User: How does this antibody Fv sit on its target, the hypervirulence associated protein TUDOR domain-containing protein from Agaricomycetes?

Target: MTHYKSGDKVEYRPIGGASDNVAHSTGEIVDVVEEENGEKKYAIKNDNTGKTANYMEMNIVKKI

Starting design: VH: EVQLVQSGAEVKKPGESLKISCKGSGYSFTSYFLGWVRQMPGKGLEWMGIINPKNSLTRYSPSFQGQVTISADKSISTAYLQWSSLKASDTAMYYCARLTSTSPAFAFWGQGTLVTVSS VL: DIVMTQSPDSLAVSLGERATINCKSSQSVLHEVYDKYALAWYQQKPGQPPKLLIYWASTRESGVPDRFSGSGSGTDFTLTISSLQAEDVAVYYCQQGLDTRLTFGQGTKVEIK

Computed backbone of the complex, before any changes:
């Protein structure tokens, strides 16, 4: 099981799966928040836009 | 052509186990998230959870966490929804649906599997 | 969790008239990276699976008639059927998709008056 943490640079899929229109599929994890049920949300700052949105581990492809 | 073909209707008794299936074709199965949606008789749509078939990671709706298991066998392009012990309140239509690559929405839907649980 | 609330629960509209369905989210559904609202609309006719009509709040899915349009921002969204046809009798659902949570509204039944 891969563990991701703040500071990790990642390749990720912002909208579940391969996408011809996914802009900015790389970014940096800037925060990790554990939800009440133990699931983790990853705040990822997009490398191209500089904007941050939340994703789940299932959206992350790999560390880069 | 993208198709999601679900297993046939089920008539079960309370306490029995069940595993229903959704076979995807016409696209790369592991490249898209696939979700399950419940519709109880006469009621609205309820999202149950979603799976990334490439790595089998899932996200469940809080209402369904621990109540069902979502899984996939990517070698046969098939996703599953299963119960270890059915309840009468599990009587519903169950849809599988695929997310798009361009939006967080379900563009492709299976035909549905009717599950009836009664004594 | 983001709660999606539709209004009205049911709506009776004469053929050729405008039908308007509202959907309100309990918090913003803006996707910060795409600068678009993660909001979709579905049509479900009796005995059929749902059909995607609108995504990203206002983008019409391929093959959906021009009389269907989506609008709104923030937490308030609207599906409009500009001239109701007989085949538009259905239940309509809004859905938000932020954070890989795909929450539906309770549905709005549209009937011919």

Reply: Every structure and outcome here is a computational prediction, and none comes from an assay. Residues are numbered sequentially along each chain.

Heavy-chain F33, I50, N52 and L57 gather around target M58, together with light-chain T100. Light-chain Y34 and W56 lie against target I15. Salt bridges join heavy-chain R59 to target E35 and E39, light-chain R101 to target E35, and light-chain D99 to target K41. Each trial is compared with the reference, the best design so far, beginning with this one.

User: With D to E at light-chain position 99, does the variant bind more tightly than the reference?

Reply: Yes, it is predicted to bind far more tightly. This CDR-L3 residue keeps its salt bridge to target K41 and now also rests against target N54, forming a hydrogen bond. Glutamate's extra methylene probably supplies the reach while preserving the charge. This variant becomes the reference.

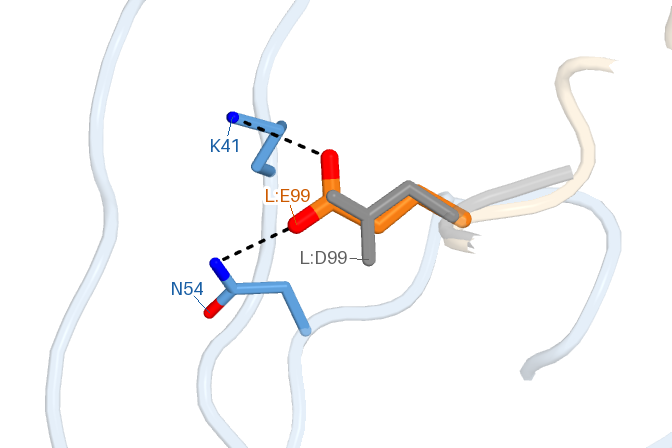
Light-chain D to E at position 99 beside target K41 and N54, with the old side chain gray, the new one orange and target residues blue. Only one of the repeated predictions is pictured each time, with dashes for its possible hydrogen bonds; the text follows the consensus of the predictions, so the two can differ.

User: Would Y to F at light-chain position 34 outcompete the reference?

Reply: Plausibly not; they look evenly matched in the prediction. Either ring in CDR-L1 lies against target P14 and I15, suggesting that the hydroxyl adds little on this nonpolar patch. The reference keeps tyrosine.

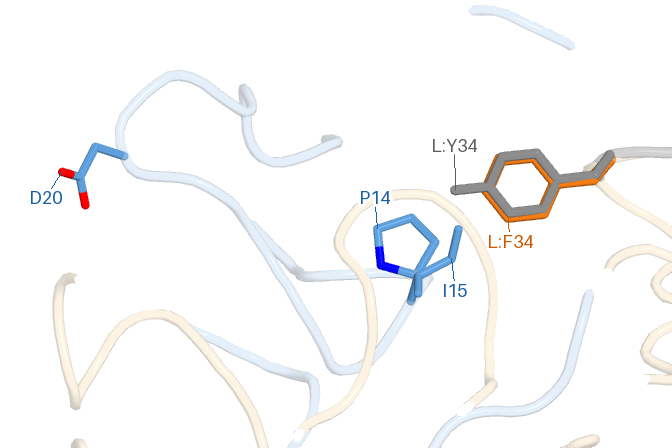
Light-chain Y to F at position 34, with target P14, I15 and D20.

User: Describe the consequence of L to T at heavy-chain position 57.

Reply: Decline, as predicted. Leucine in CDR-H2 touches target E57 and M58, whereas threonine reaches only M58. Light-chain T100 also loses its contact with that methionine. The shorter, more polar side chain may cover this surface less well, and leucine stays.

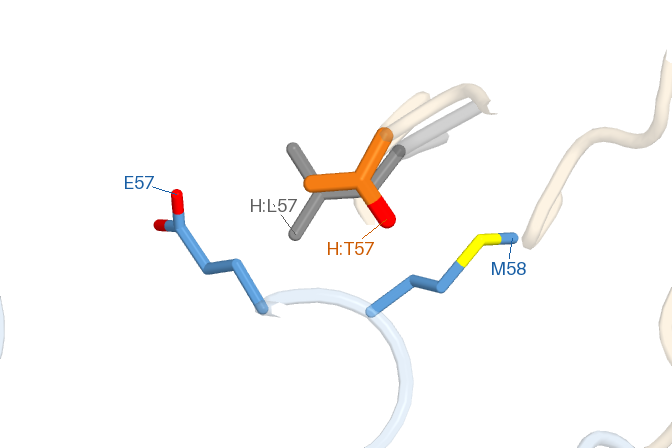
Heavy-chain L to T at position 57, with target E57 and M58.

User: How does L to Q at heavy-chain position 57 alter the interaction?

Reply: It leaves the predicted binding about the same. Glutamine retains target M58 but loses E57. Heavy-chain N52 also loses its packing and hydrogen bond with target M58, and heavy-chain F33 no longer touches target N59. The contacts do not explain why these losses are tolerated. The mutation is not kept.

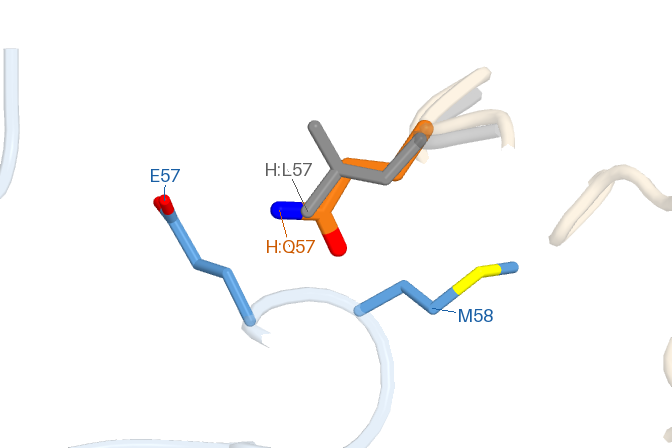
Heavy-chain L to Q at position 57, with target E57 and M58.

User: What's the likely effect of F to N at heavy-chain position 33?

Reply: A loss in binding is expected. This CDR-H1 phenylalanine nestles against target G16, M58 and N59, and its backbone hydrogen-bonds to that of G16. Asparagine trades all of this for a contact with target G17. A small polar amide seems a poor substitute for the broad ring, which stays.

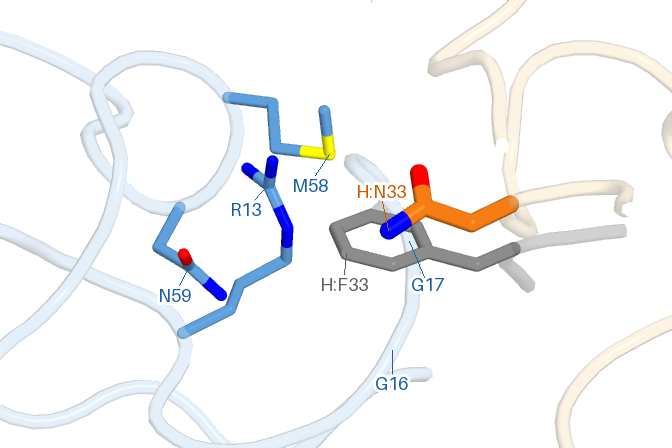
Heavy-chain F to N at position 33, with target G16, G17, M58 and N59.

User: Does L to N at heavy-chain position 57 give tighter binding than the reference?

Reply: No, the modelled binding is weaker. Asparagine touches target M58 but not E57. Glutamine loses the same contact without a penalty, so that loss alone cannot account for the result. Leucine remains.

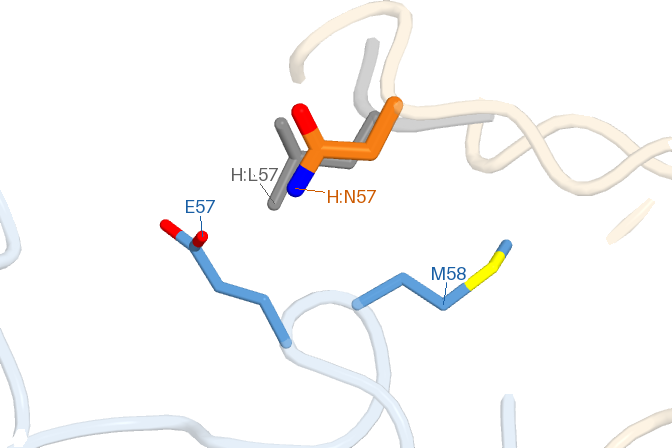
Heavy-chain L to N at position 57, with target E57 and M58.

User: Would Y in place of L at heavy-chain position 57 outcompete the reference?

Reply: No, it is predicted to lose. Tyrosine maintains contact with target E57 and M58 and adds a hydrogen bond to E57, so the contacts offer no explanation. An added hydrogen bond does not guarantee a better design, and the reference is unchanged.

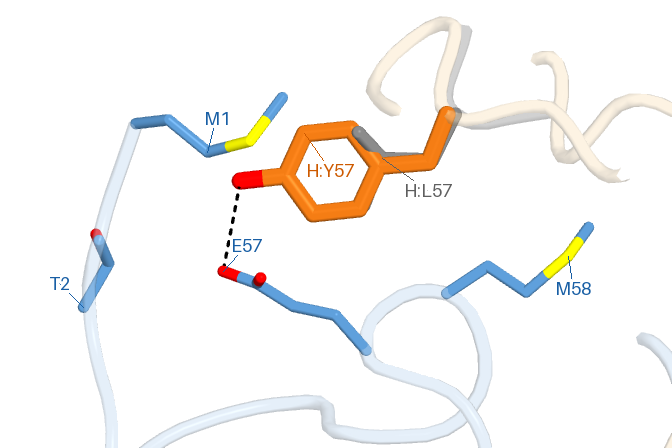
Heavy-chain L to Y at position 57, with target M1, T2, E57 and M58.

User: Sum up the consequence of F to I at heavy-chain position 33.

Reply: A large predicted decline. Isoleucine still meets target G16 and M58, but loses target N59 and the backbone hydrogen bond to G16. Light-chain T100 also loses its contact with target M58 and its hydrogen bond to N59. Hydrophobicity alone appears insufficient here, and the flat ring may help arrange neighboring contacts. Phenylalanine stays.

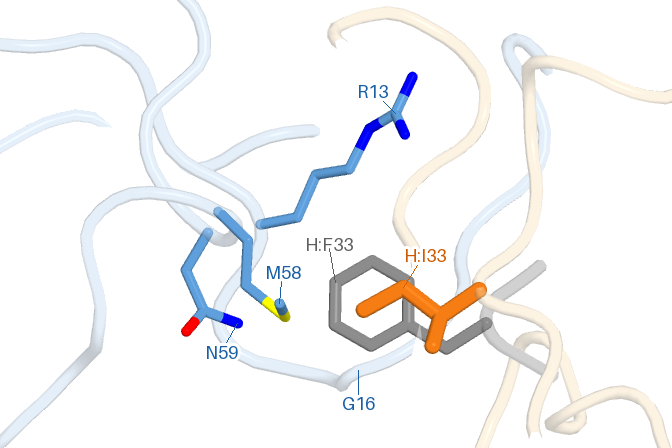
Heavy-chain F to I at position 33, with target G16, M58 and N59.

User: State how K to R at heavy-chain position 54 alters the interaction.

Reply: The computed binding is essentially unaltered. Lysine in CDR-H2 only grazes target R13, while arginine brings its positive charge close to that residue. Any repulsion seems to matter little at so marginal a contact. The reference keeps lysine.

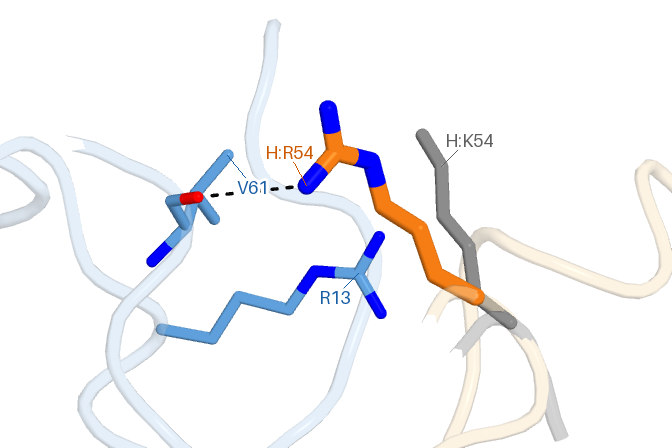
Heavy-chain K to R at position 54, with target R13 and V61.

User: What's the likely effect of R to K at heavy-chain position 59?

Reply: Likely a loss in binding, by the prediction. This CDR-H2 arginine forms salt bridges with target E35 and E39 and leans on E39 and M56. Lysine keeps only the interactions with E39. Arginine's broad guanidinium group probably spans the acidic pair in a way that lysine's amine cannot, so charge alone seems insufficient. Arginine is retained.

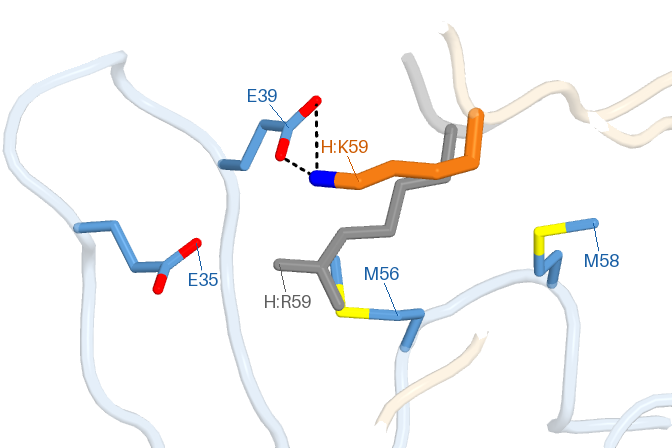
Heavy-chain R to K at position 59, with target E35, E39, M56 and M58.

User: With V to E at light-chain position 33, does the variant bind more tightly than the reference?

Reply: Yes, more tightly in the prediction. Valine in CDR-L1 sits against target N46 and K51. Glutamate preserves those contacts and adds hydrogen bonds to target Y12, N46 and Y55. Its carboxylate plausibly suits these hydroxyl and amide donors, which valine's side chain cannot engage. The mutation joins light-chain E99 in the new reference.

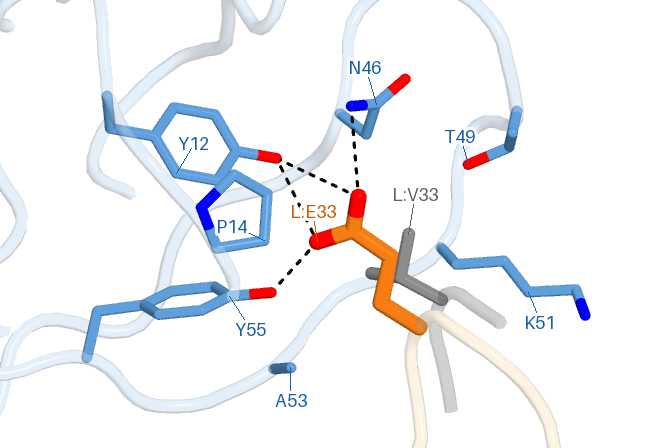
Light-chain V to E at position 33, with target Y12, N46, K51 and Y55.

User: On this background, would Y to F at light-chain position 34 outcompete the reference?

Reply: Plausibly not; the predictions are again about level. The ring still covers target P14 and I15. A salt bridge appears between light-chain D35 and target K51, but brings no evident advantage. Tyrosine stays.

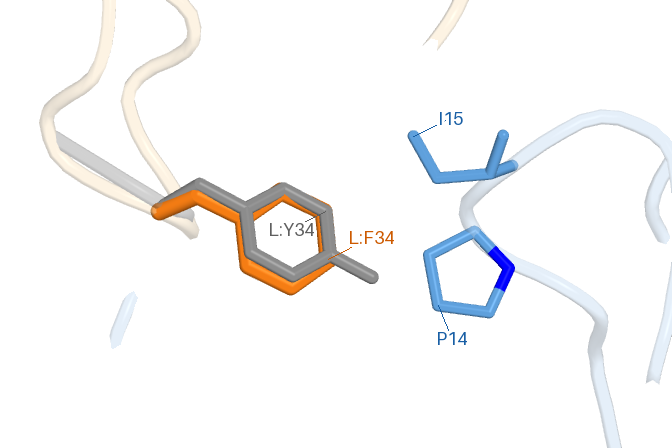
Light-chain Y to F at position 34, with target P14 and I15.

User: What is the consequence of E to K at light-chain position 32?

Reply: None, or nearly none, is predicted. Glutamate in CDR-L1 rests on target A53, whereas lysine just skims target K51, T52 and A53. Neither forms a salt bridge with the target, which may be why reversing the charge is tolerated. The reference keeps glutamate.

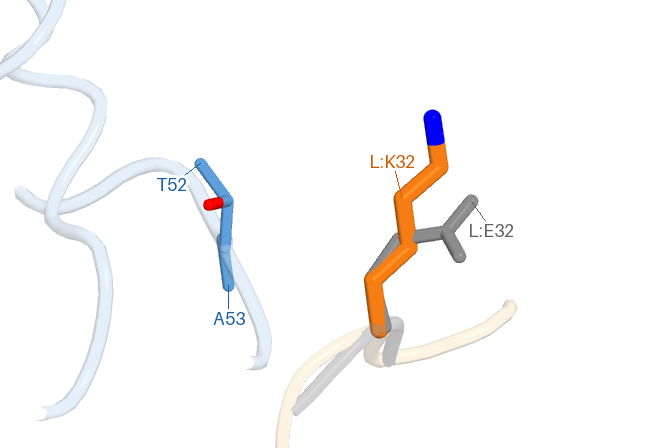
Light-chain E to K at position 32, with target T52 and A53.

User: How does I to G at heavy-chain position 51 alter the interaction?

Reply: It leaves the modelled binding much as it is. Either residue at this CDR-H2 position has only slight contact with target M58, so the side chain probably contributes little directly. Elsewhere, light-chain E99 is no longer close to the like charge of target E35, with no apparent benefit. The mutation is not carried forward.

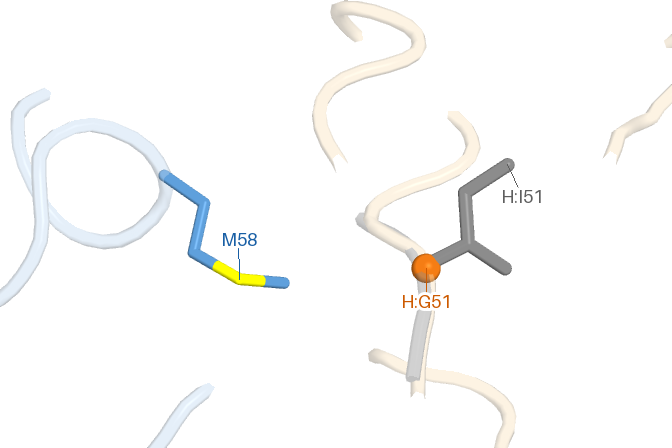
Heavy-chain I to G at position 51, with target M58.

User: What's the likely effect of F to V at heavy-chain position 33?

Reply: A large loss in binding is predicted. Valine keeps the packing and backbone hydrogen bond with target G16 but loses M58 and N59. Heavy-chain S31 gains a contact with target S19 and loses a backbone hydrogen bond to target R13.

As with isoleucine, light-chain T100 lets go of target M58 and N59. That shared disruption may explain why these beta-branched residues fare worse than asparagine. Phenylalanine remains.

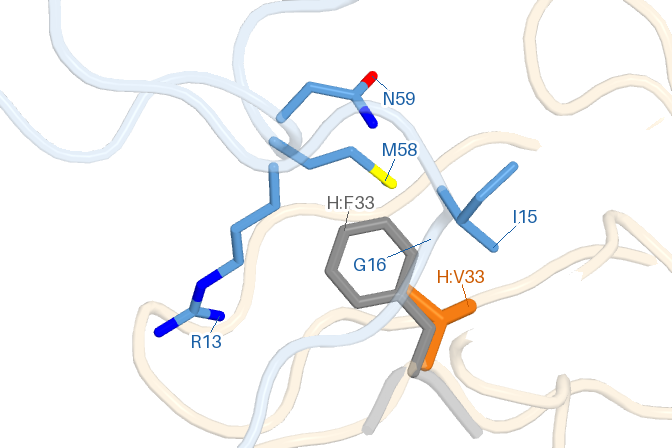
Heavy-chain F to V at position 33, with target R13, G16, M58 and N59.

User: Does E to Q at light-chain position 32 give tighter binding than the reference?

Reply: No, it is expected to bind about as tightly. Glutamine replaces the packing against target A53 with glancing contacts along target K51, T52 and A53. Together with the lysine trial, this suggests that charge matters little here. Glutamate stays.

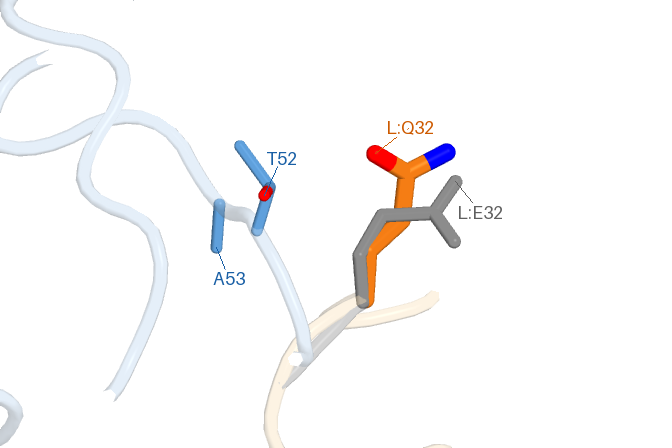
Light-chain E to Q at position 32, with target T52 and A53.

User: Which design is best overall?

Reply: It is the one carrying D to E at light-chain position 99 and V to E at light-chain position 33. Its predicted binding is far better than that of the starting design, with moderate confidence in the modelled interface.

Final design: VH: EVQLVQSGAEVKKPGESLKISCKGSGYSFTSYFLGWVRQMPGKGLEWMGIINPKNSLTRYSPSFQGQVTISADKSISTAYLQWSSLKASDTAMYYCARLTSTSPAFAFWGQGTLVTVSS VL: DIVMTQSPDSLAVSLGERATINCKSSQSVLHEEYDKYALAWYQQKPGQPPKLLIYWASTRESGVPDRFSGSGSGTDFTLTISSLQAEDVAVYYCQQGLETRLTFGQGTKVEIK

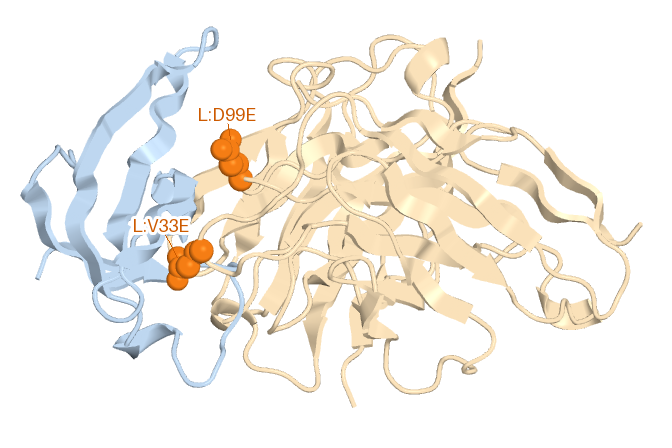
The whole final complex, with the target pale blue, the binder pale orange and the side chains that differ from the start as orange spheres.

User: What does this target want from a binder?

Reply: The predictions favor glutamate at light-chain position 99, long enough to engage target K41 and N54, and at light-chain position 33, where it can accept hydrogen bonds from target Y12, N46 and Y55. They favor arginine at heavy-chain position 59 to span target E35 and E39.

Around target M58, they favor keeping the aromatic ring of heavy-chain F33, alongside the contacts of light-chain T100. Leucine suits heavy-chain position 57, with glutamine about equal. Against target P14 and I15, either tyrosine or phenylalanine serves at light-chain position 34. The mutations tried at light-chain position 32 and heavy-chain positions 51 and 54 make little difference.

On the heavy chain, the predictions argue against lysine at position 59 and against threonine, asparagine or tyrosine at position 57. They also disfavor asparagine at position 33 and, most strongly, isoleucine or valine there.